# Design review: a minibinder against a lipocalin-like domain-containing protein

The target is a lipocalin-like domain-containing protein, and the chain shown may be just one domain of it.

Target sequence: MAITNTAIVDTTSKYIVQSKGIKDETDQIVVDAEKLSSGTNQSKVCLIECHFQIKGTGTLKLSAESETNDLSFTGNGKYGLRPDELKFGDDKIIKLTTDSNVESYLLITEFRRK

Starting binder, 65 residues: QSEEEYEERNGRLIMRVMFQRWQRKVNAGEASPADAPPQPTPAQASRATLREYEREDREYRRRYQ

Backbone model:
Amino acid sequence: MAITNTAIVDTTSKYIVQSKGIKDETDQIVVDAEKLSSGTNQSKVCLIECHFQIKGTGTLKLSAESETNDLSFTGNGKYGLRPDELKFGDDKIIKLTTDSNVESYLLITEFRRK
Amino acid sequence: QSEEEYEERNGRLIMRVMFQRWQRKVNAGEASPADAPPQPTPAQASRATLREYEREDREYRRRYQ
Repeated sequence: MAITNTAIVDTTSKYIVQSKGIKDETDQIVVDAEKLSSGTNQSKVCLIECHFQIKGTGTLKLSAESETNDLSFTGNGKYGLRPDELKFGDDKIIKLTTDSNVESYLLITEFRRK
Repeated sequence: QSEEEYEERNGRLIMRVMFQRWQRKVNAGEASPADAPPQPTPAQASRATLREYEREDREYRRRYQ
């Protein structure tokens, strides 16, 4: 089963997307900045915050090519970064991976476009 | 510019309300996170629907601060 993404906001400055899926998803694309409306090969995104609901005991990870460490989420919650603590602050593609203990998930992510 | 501001403001409102609604269903054991319906965009929502969402969001904040 692959990630299902639904764009809520896609403007020149913001991208908000609903992502949902299940266990055993690997490197699924949450956002590809180049493919957003008016995107170019210079387009990048900054993660502003995300809201997550994860059923089961598993871990949902967000990753980016330019980052050595992933963001990992379990359970239900909200992750919002202050500007001076941003992870994934200058990336083209953000990816999602779920382990075998994620029964299902809903993730809503807000990006600032750059 | 003003169209983008409208879309961004109302998109965040829709996101908050729809997430709150689905969270309650999942917490009650009535739904799975992955079964959440696609959220409507700001362009798809009527003004009456947006007013309803504003009232609902105000009620949530009042109740839960």

The site lies mostly on the target's β-strands. It includes a largely nonpolar patch (I8, H51, L106, I108), polar and charged residues such as K14, Q18, Q53, N76 and E110, and a loop from T11 to S13. The binder covers it with its first helix and the loop that follows.

Every structure and outcome here is computed; none comes from a measurement.

## P37E/Q39F

In the binder's loop, P37 makes a backbone hydrogen bond to target Q18, and Q39 rests against target I8. The mutant scores above the starting design and becomes the running best. E37 keeps the backbone bond, while F39 contacts target I8, Q18 and I108 and adds its own backbone bond to Q18. The ring plausibly covers more nonpolar surface, though the edits are not tested separately.

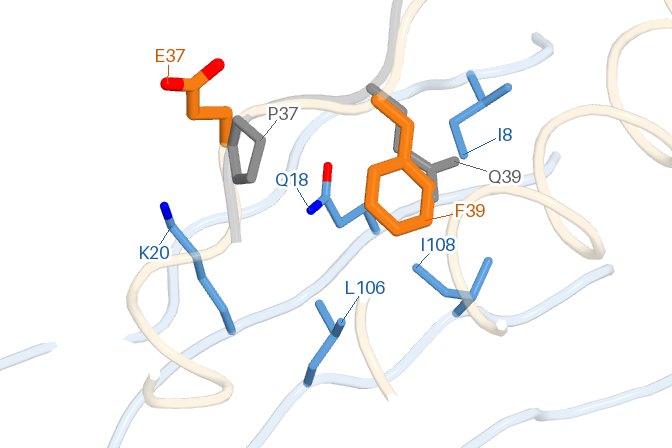
P37E/Q39F near target I8, Q18 and I108, with old side chains in gray, new ones in orange and target residues in blue. Here and below, any dashes link polar atoms that lie close in one sampled model; a bond that most other predictions lack is treated as absent in the text.

## Q23L

Binder Q23, in the first helix, lies against target Q53. With leucine the modelled interface improves, and the edit is kept. L23 reaches target N76 as well, and binder F19 gains a backbone hydrogen bond to Q53, although binder S32 loses its bond to target S104. Leucine probably fits more snugly against these polar side chains.

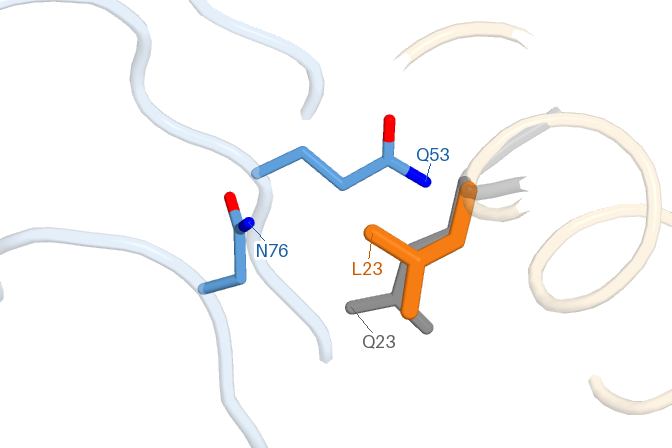
Q23L beside target Q53 and N76.

## R12E

On the same helix, R12 forms salt bridges with target E49 and E110 but sits near the like charge of target K14. Reversing the charge is predicted to be tolerated, with no gain, so R12 stays. E12 pairs with K14 and now has E110 as a like-charged neighbour, apparently an even trade.

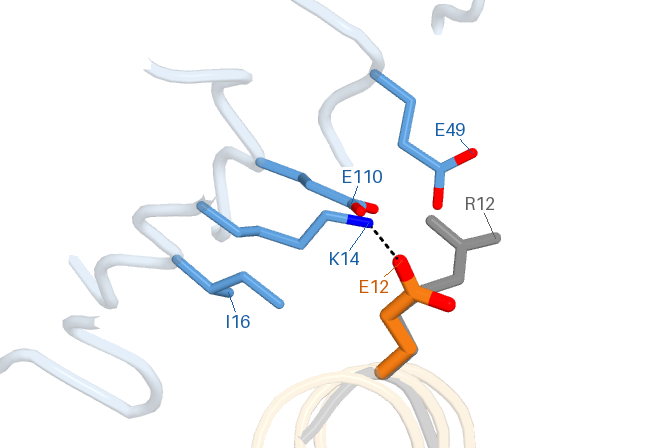
R12E among target K14, E49 and E110.

## E4K/R12E

The same reversal is joined by an edit at binder E4, which touches target T11 and hydrogen-bonds to the side chain and backbone of T12. This mutant scores level with the running best and is not adopted. K4 keeps the T11 contact and bonds to target S13 instead, perhaps offsetting the loss, while E12 again pairs with target K14.

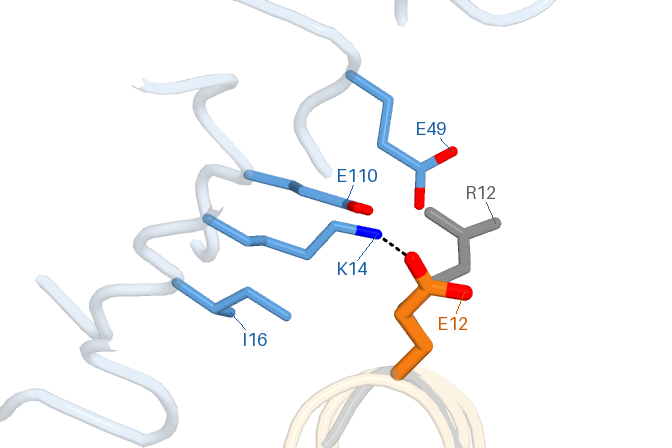
The R12E edit of this pair, with target K14, E49 and E110.

## E37L

Binder loop residue E37 meets target Q18 through a backbone hydrogen bond. Leucine here is expected to hurt, and E37 is retained. The bond survives and binder S32 regains its bond to target S104, so the contacts do not explain the drop. An exposed position may simply prefer a charged side chain.

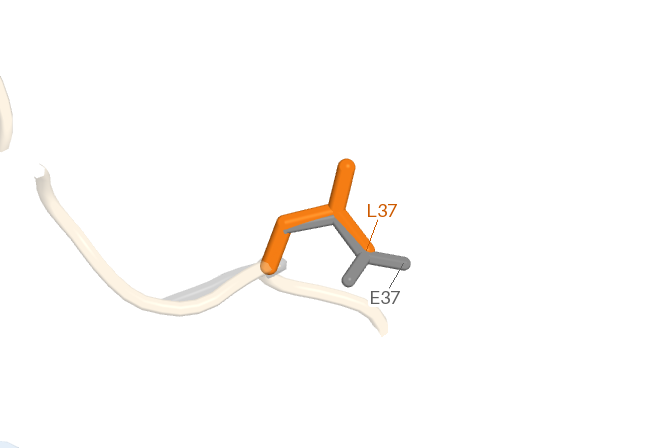
E37L, with no target residue close enough to draw.

## L23A/V26R

In the first helix, L23 sits against target Q53 and N76, while V26 only grazes Q53. Predicted binding is much weaker, and neither edit is kept. R26 hydrogen-bonds to N76, but A23 hardly reaches Q53, and binder F19, E37 and F39 lose their backbone bonds to the target. Removing leucine's bulk could unseat the binder, as could accommodating arginine.

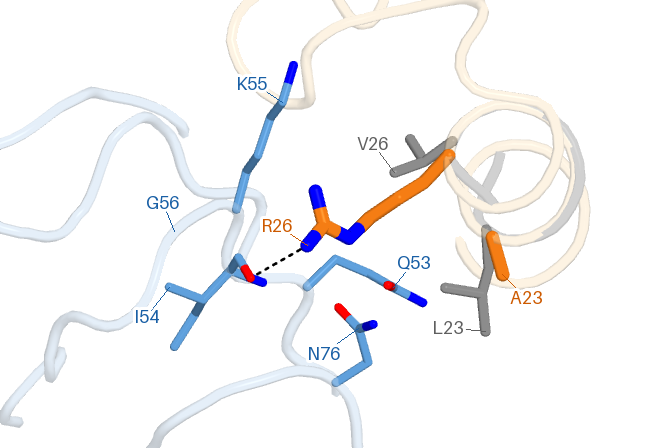
L23A/V26R near target Q53, K55 and N76.

## L23P

Proline replaces binder L23, the neighbour of target Q53 and N76. The modelled interface deteriorates sharply, so leucine stays. P23 touches only Q53. Despite some new contacts elsewhere, binder E37 and F39 lose their backbone bonds to target Q18, and F39 leaves target I8. Lacking an amide hydrogen, proline probably distorts the helix and shifts the following loop.

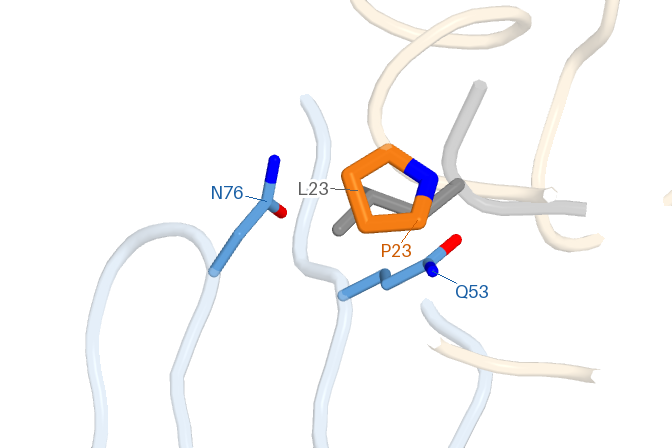
L23P beside target Q53 and N76.

## W22Q

Binder W22 leans from the first helix onto target L106. Glutamine is predicted to be advantageous and joins the running best. Q22 still touches L106, and binder P42 loses contact with target I8, so no added contact accounts for the gain. A smaller, polar side chain may sit more easily at the edge of the patch.

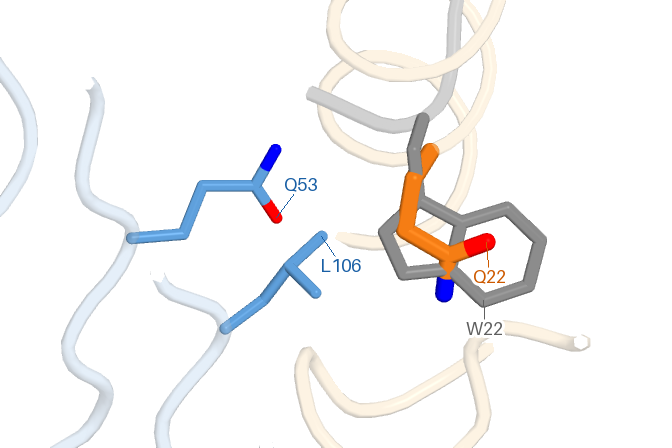
W22Q with target Q53 and L106.

## T49E

T49, in the binder's second helix, has no lasting contact with the target. Predicted binding is essentially unchanged, and the edit is left out. The glutamate also finds no partner, consistent with a position outside the interface.

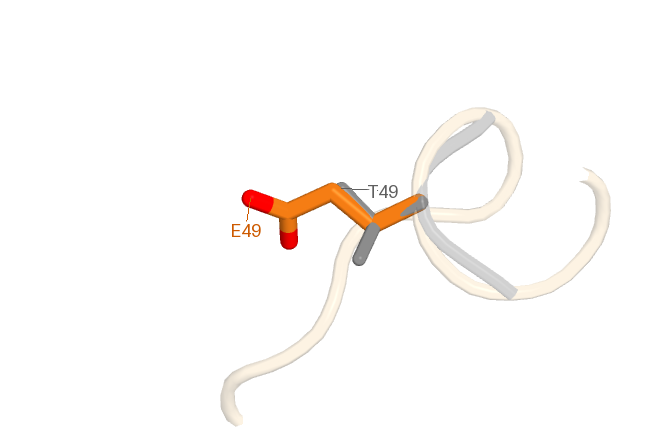
T49E, with no target residue within drawing range.

## R16K

Binder R16 belongs to the first helix but does not steadily engage the target. The mutant scores alongside the running best, which stands. Lysine preserves the charge and likewise stays off the target, while binder P42 regains its contact with target I8.

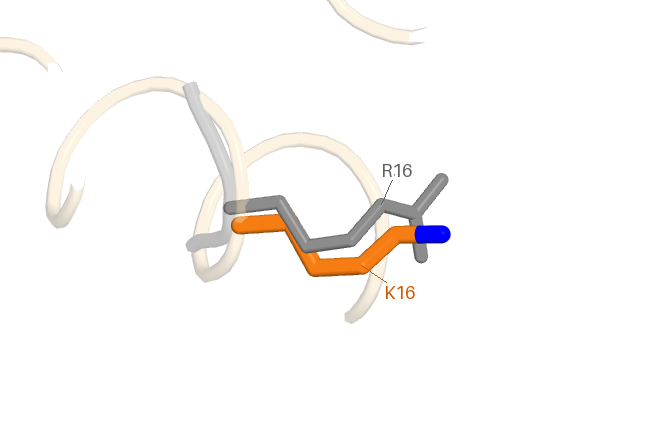
R16K, with no target residue near enough to show.

## M18E/A45V

Neither M18 in the binder's first helix nor A45 in its loop holds a persistent target contact. The pair is predicted to be tolerated but is not carried forward. The new residues also stay clear. Binder E7 gains a hydrogen bond to the backbone of target D10, and binder M15 reaches target I8, without evident benefit.

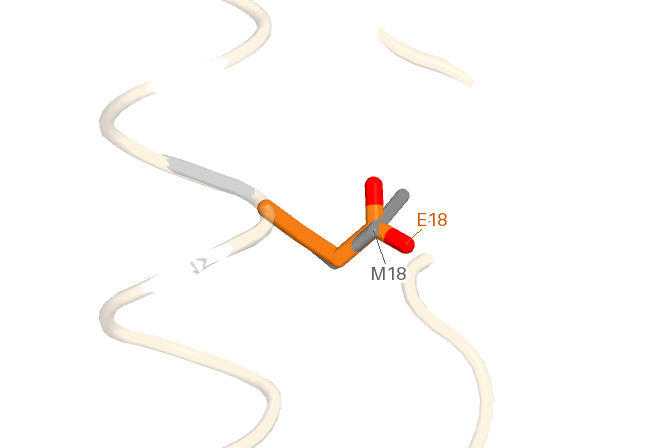
The M18E edit, with no target residue close enough to appear.

## N27E

Binder N27, late in the first helix, just brushes target N76. Glutamate is expected neither to help nor to hurt, and N27 remains. E27 has no stable contact, which suggests that the original touch contributes little.

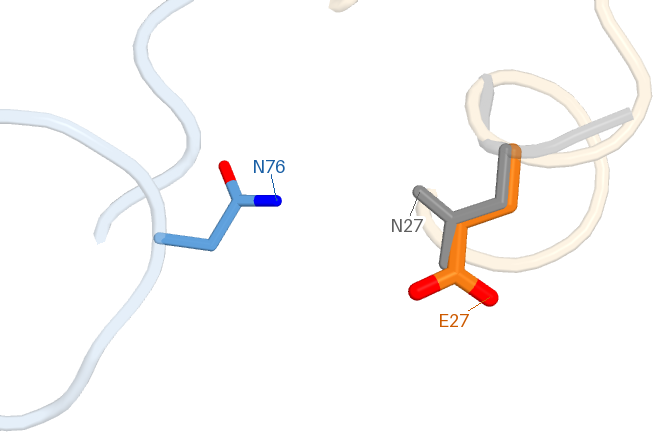
N27E near target N76.

## F19Y

From the first helix, F19 nestles among target H51, F52, Q53, L106 and I108, with a backbone bond to Q53. Tyrosine scores about the same, so phenylalanine stays. Y19 gains a hydrogen bond to the F52 backbone and loses the L106 contact. The shared aromatic ring likely does most of the work.

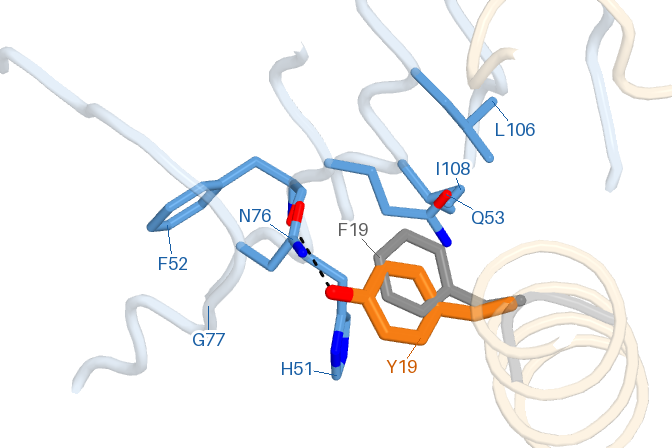
F19Y among target H51, F52, Q53, L106 and I108.

## G11A/Q22F

Both edits fall in the first helix, where G11 skims target I8 and V9, and Q22 touches target L106. The mutant scores far below the running best and is dropped. A11 and F22 keep those contacts, but binder F39 no longer lies against target I8 and Q18. Added bulk at either position could displace the binder; the pair does not reveal which.

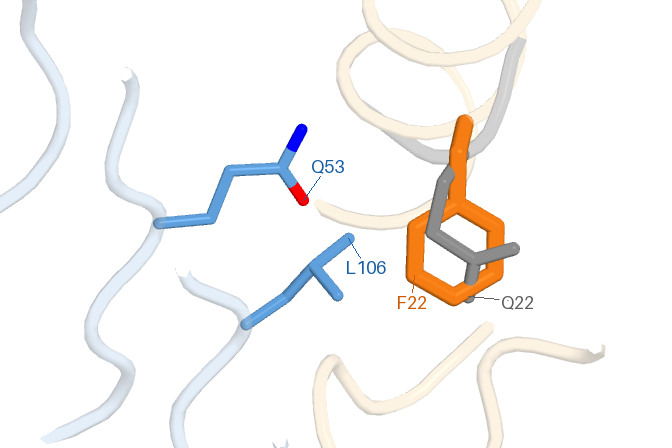
The Q22F edit, with target Q53 and L106.

## G11E

This time binder G11, in faint contact with target I8 and V9, changes alone. Glutamate is predicted to be highly damaging, and glycine is retained. E11 contacts V9 and forms a salt bridge with target K14, but binder E4 loses its hold on target T11 and T12. A side chain here probably wedges the start of the helix away from the target loop.

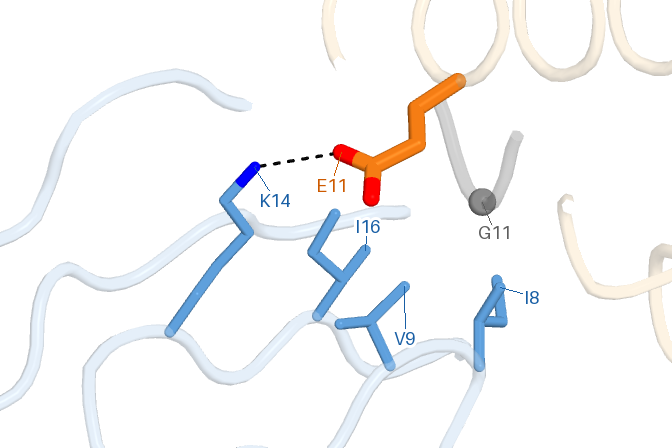
G11E near target I8, V9 and K14.

## R16K/Q20R

R16 and Q20, a turn apart on the binder's first helix, both lack stable target contacts. Predicted binding is stronger, and both edits enter the running best. Neither new residue engages the target, though binder E7 gains a hydrogen bond to the backbone of target D10. Since R16K alone is neutral, Q20R seems to matter, by itself or with K16. The contacts leave the mechanism unclear.

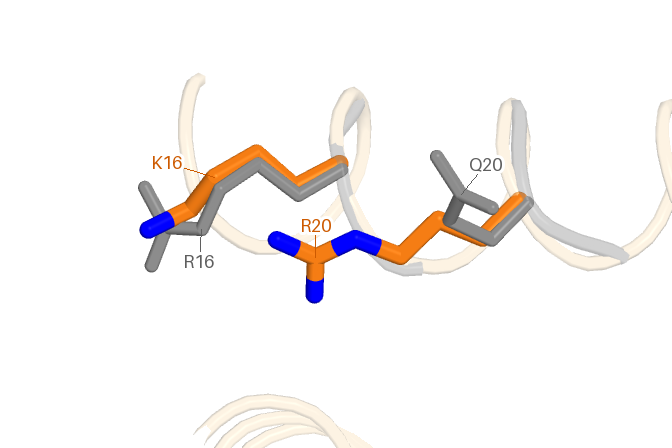
R16K/Q20R, with no target residue near enough to draw.

## E7W

Early in the first helix, E7 lies against target V9 and T11 and bonds to the backbone of target D10. Tryptophan is expected to hurt badly, so E7 stays. W7 makes only glancing contact with target I8, V9 and T11, and binder F39 loses its backbone bond to target Q18. The rigid indole seems unable to settle where the flexible glutamate fits.

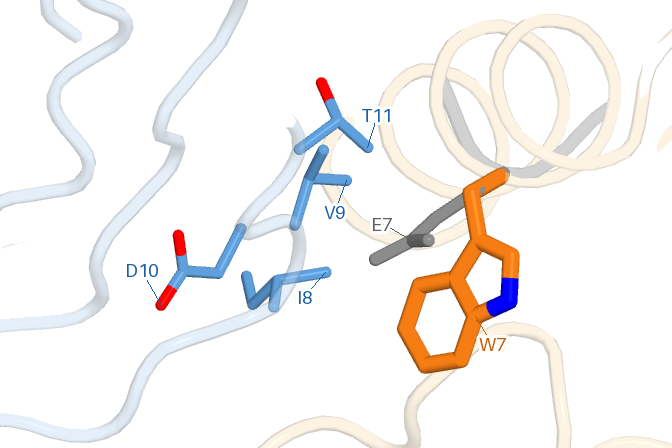
E7W beside target I8, V9, D10 and T11.

## E8R/L23F

In the first helix, E8 hydrogen-bonds to target T11 and S13 and touches K14, while L23 meets target Q53 and N76. The mutant scores below the running best and is set aside. F23 keeps leucine's partners, but R8 retains only K14. Binder E4 and E7 also lose their bonds to the target backbone, which points toward E8R without isolating it.

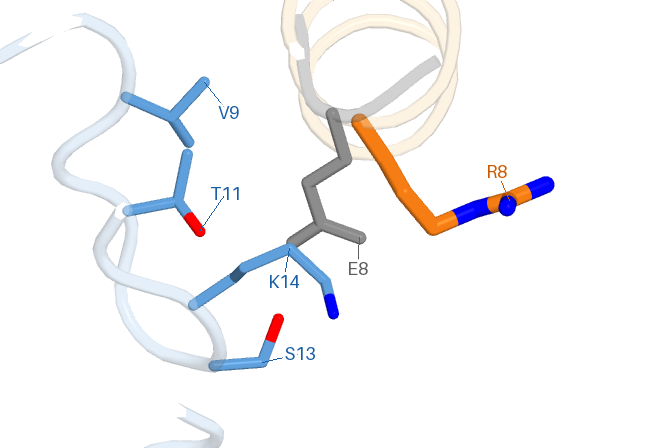
E8R from the E8R/L23F mutant, with target T11, S13 and K14.

## E8R/Q22M

Arginine again replaces binder E8, the partner of target T11, S13 and K14, while methionine replaces Q22 at target L106. The modelled interface deteriorates, and the running best stands. M22 still touches L106. R8 again lacks glutamate's hydrogen bonds, binder E7 releases target D10, and binder E4 shifts toward S13. The recurring losses suggest that arginine suits this spot poorly, perhaps because K14 is also positive, though E8R is never tested alone.

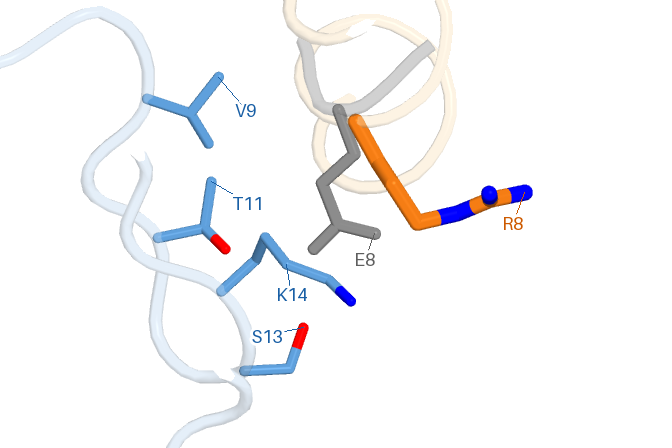
E8R from the E8R/Q22M mutant, with target T11, S13 and K14.

## R16K/Q20R/W22Q/Q23L/P37E/Q39F

The overall best design carries these edits. It scores far above the start, and its interface is predicted with confidence.

Final sequence: QSEEEYEERNGRLIMKVMFRRQLRKVNAGEASPADAEPFPTPAQASRATLREYEREDREYRRRYQ

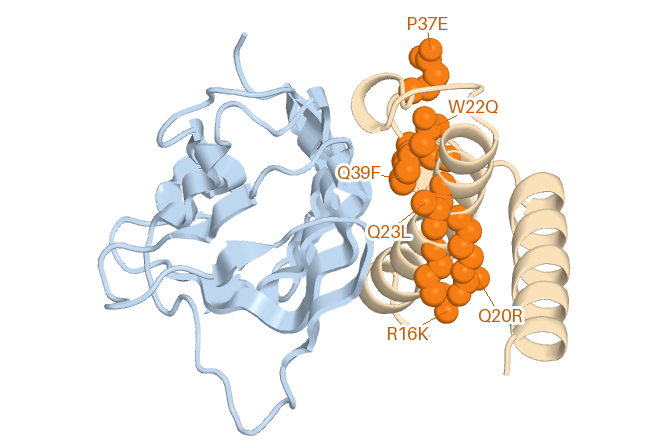
The final complex, with the target in pale blue, the binder in pale orange and side chains that differ from the start as orange spheres.

## What this target wants from a binder

The predictions favor a nonpolar core: an aromatic ring at binder position 19, either phenylalanine or tyrosine, over target H51 and I108, and leucine at 23 against target Q53 and N76. In the binder loop they favor F39 on target I8 and I108 together with E37, both backbone-bonded to target Q18. Binder M15, P33 and A36 also line the interface but are untested. More nonpolar bulk does not always help, since glutamine scores above tryptophan at 22 and glutamate above leucine at 37.

Along target D10 to S13, the models favor hydrogen bonds from binder E4, E7 and E8, with glycine at 11 leaving room for a close approach. Binder position 12 accepts either charge, and lysine at 4 is tolerated alongside E12. K16 with R20 is favored despite having no steady target contact.

The binder edits to avoid, as predicted, are proline at 23, glutamate at 11, tryptophan at 7 and leucine at 37, along with L23A/V26R, G11A/Q22F and the pairs containing E8R. A new salt bridge or hydrogen bond is not expected to pay if it loosens the binder's hold on the target loop or on target Q18.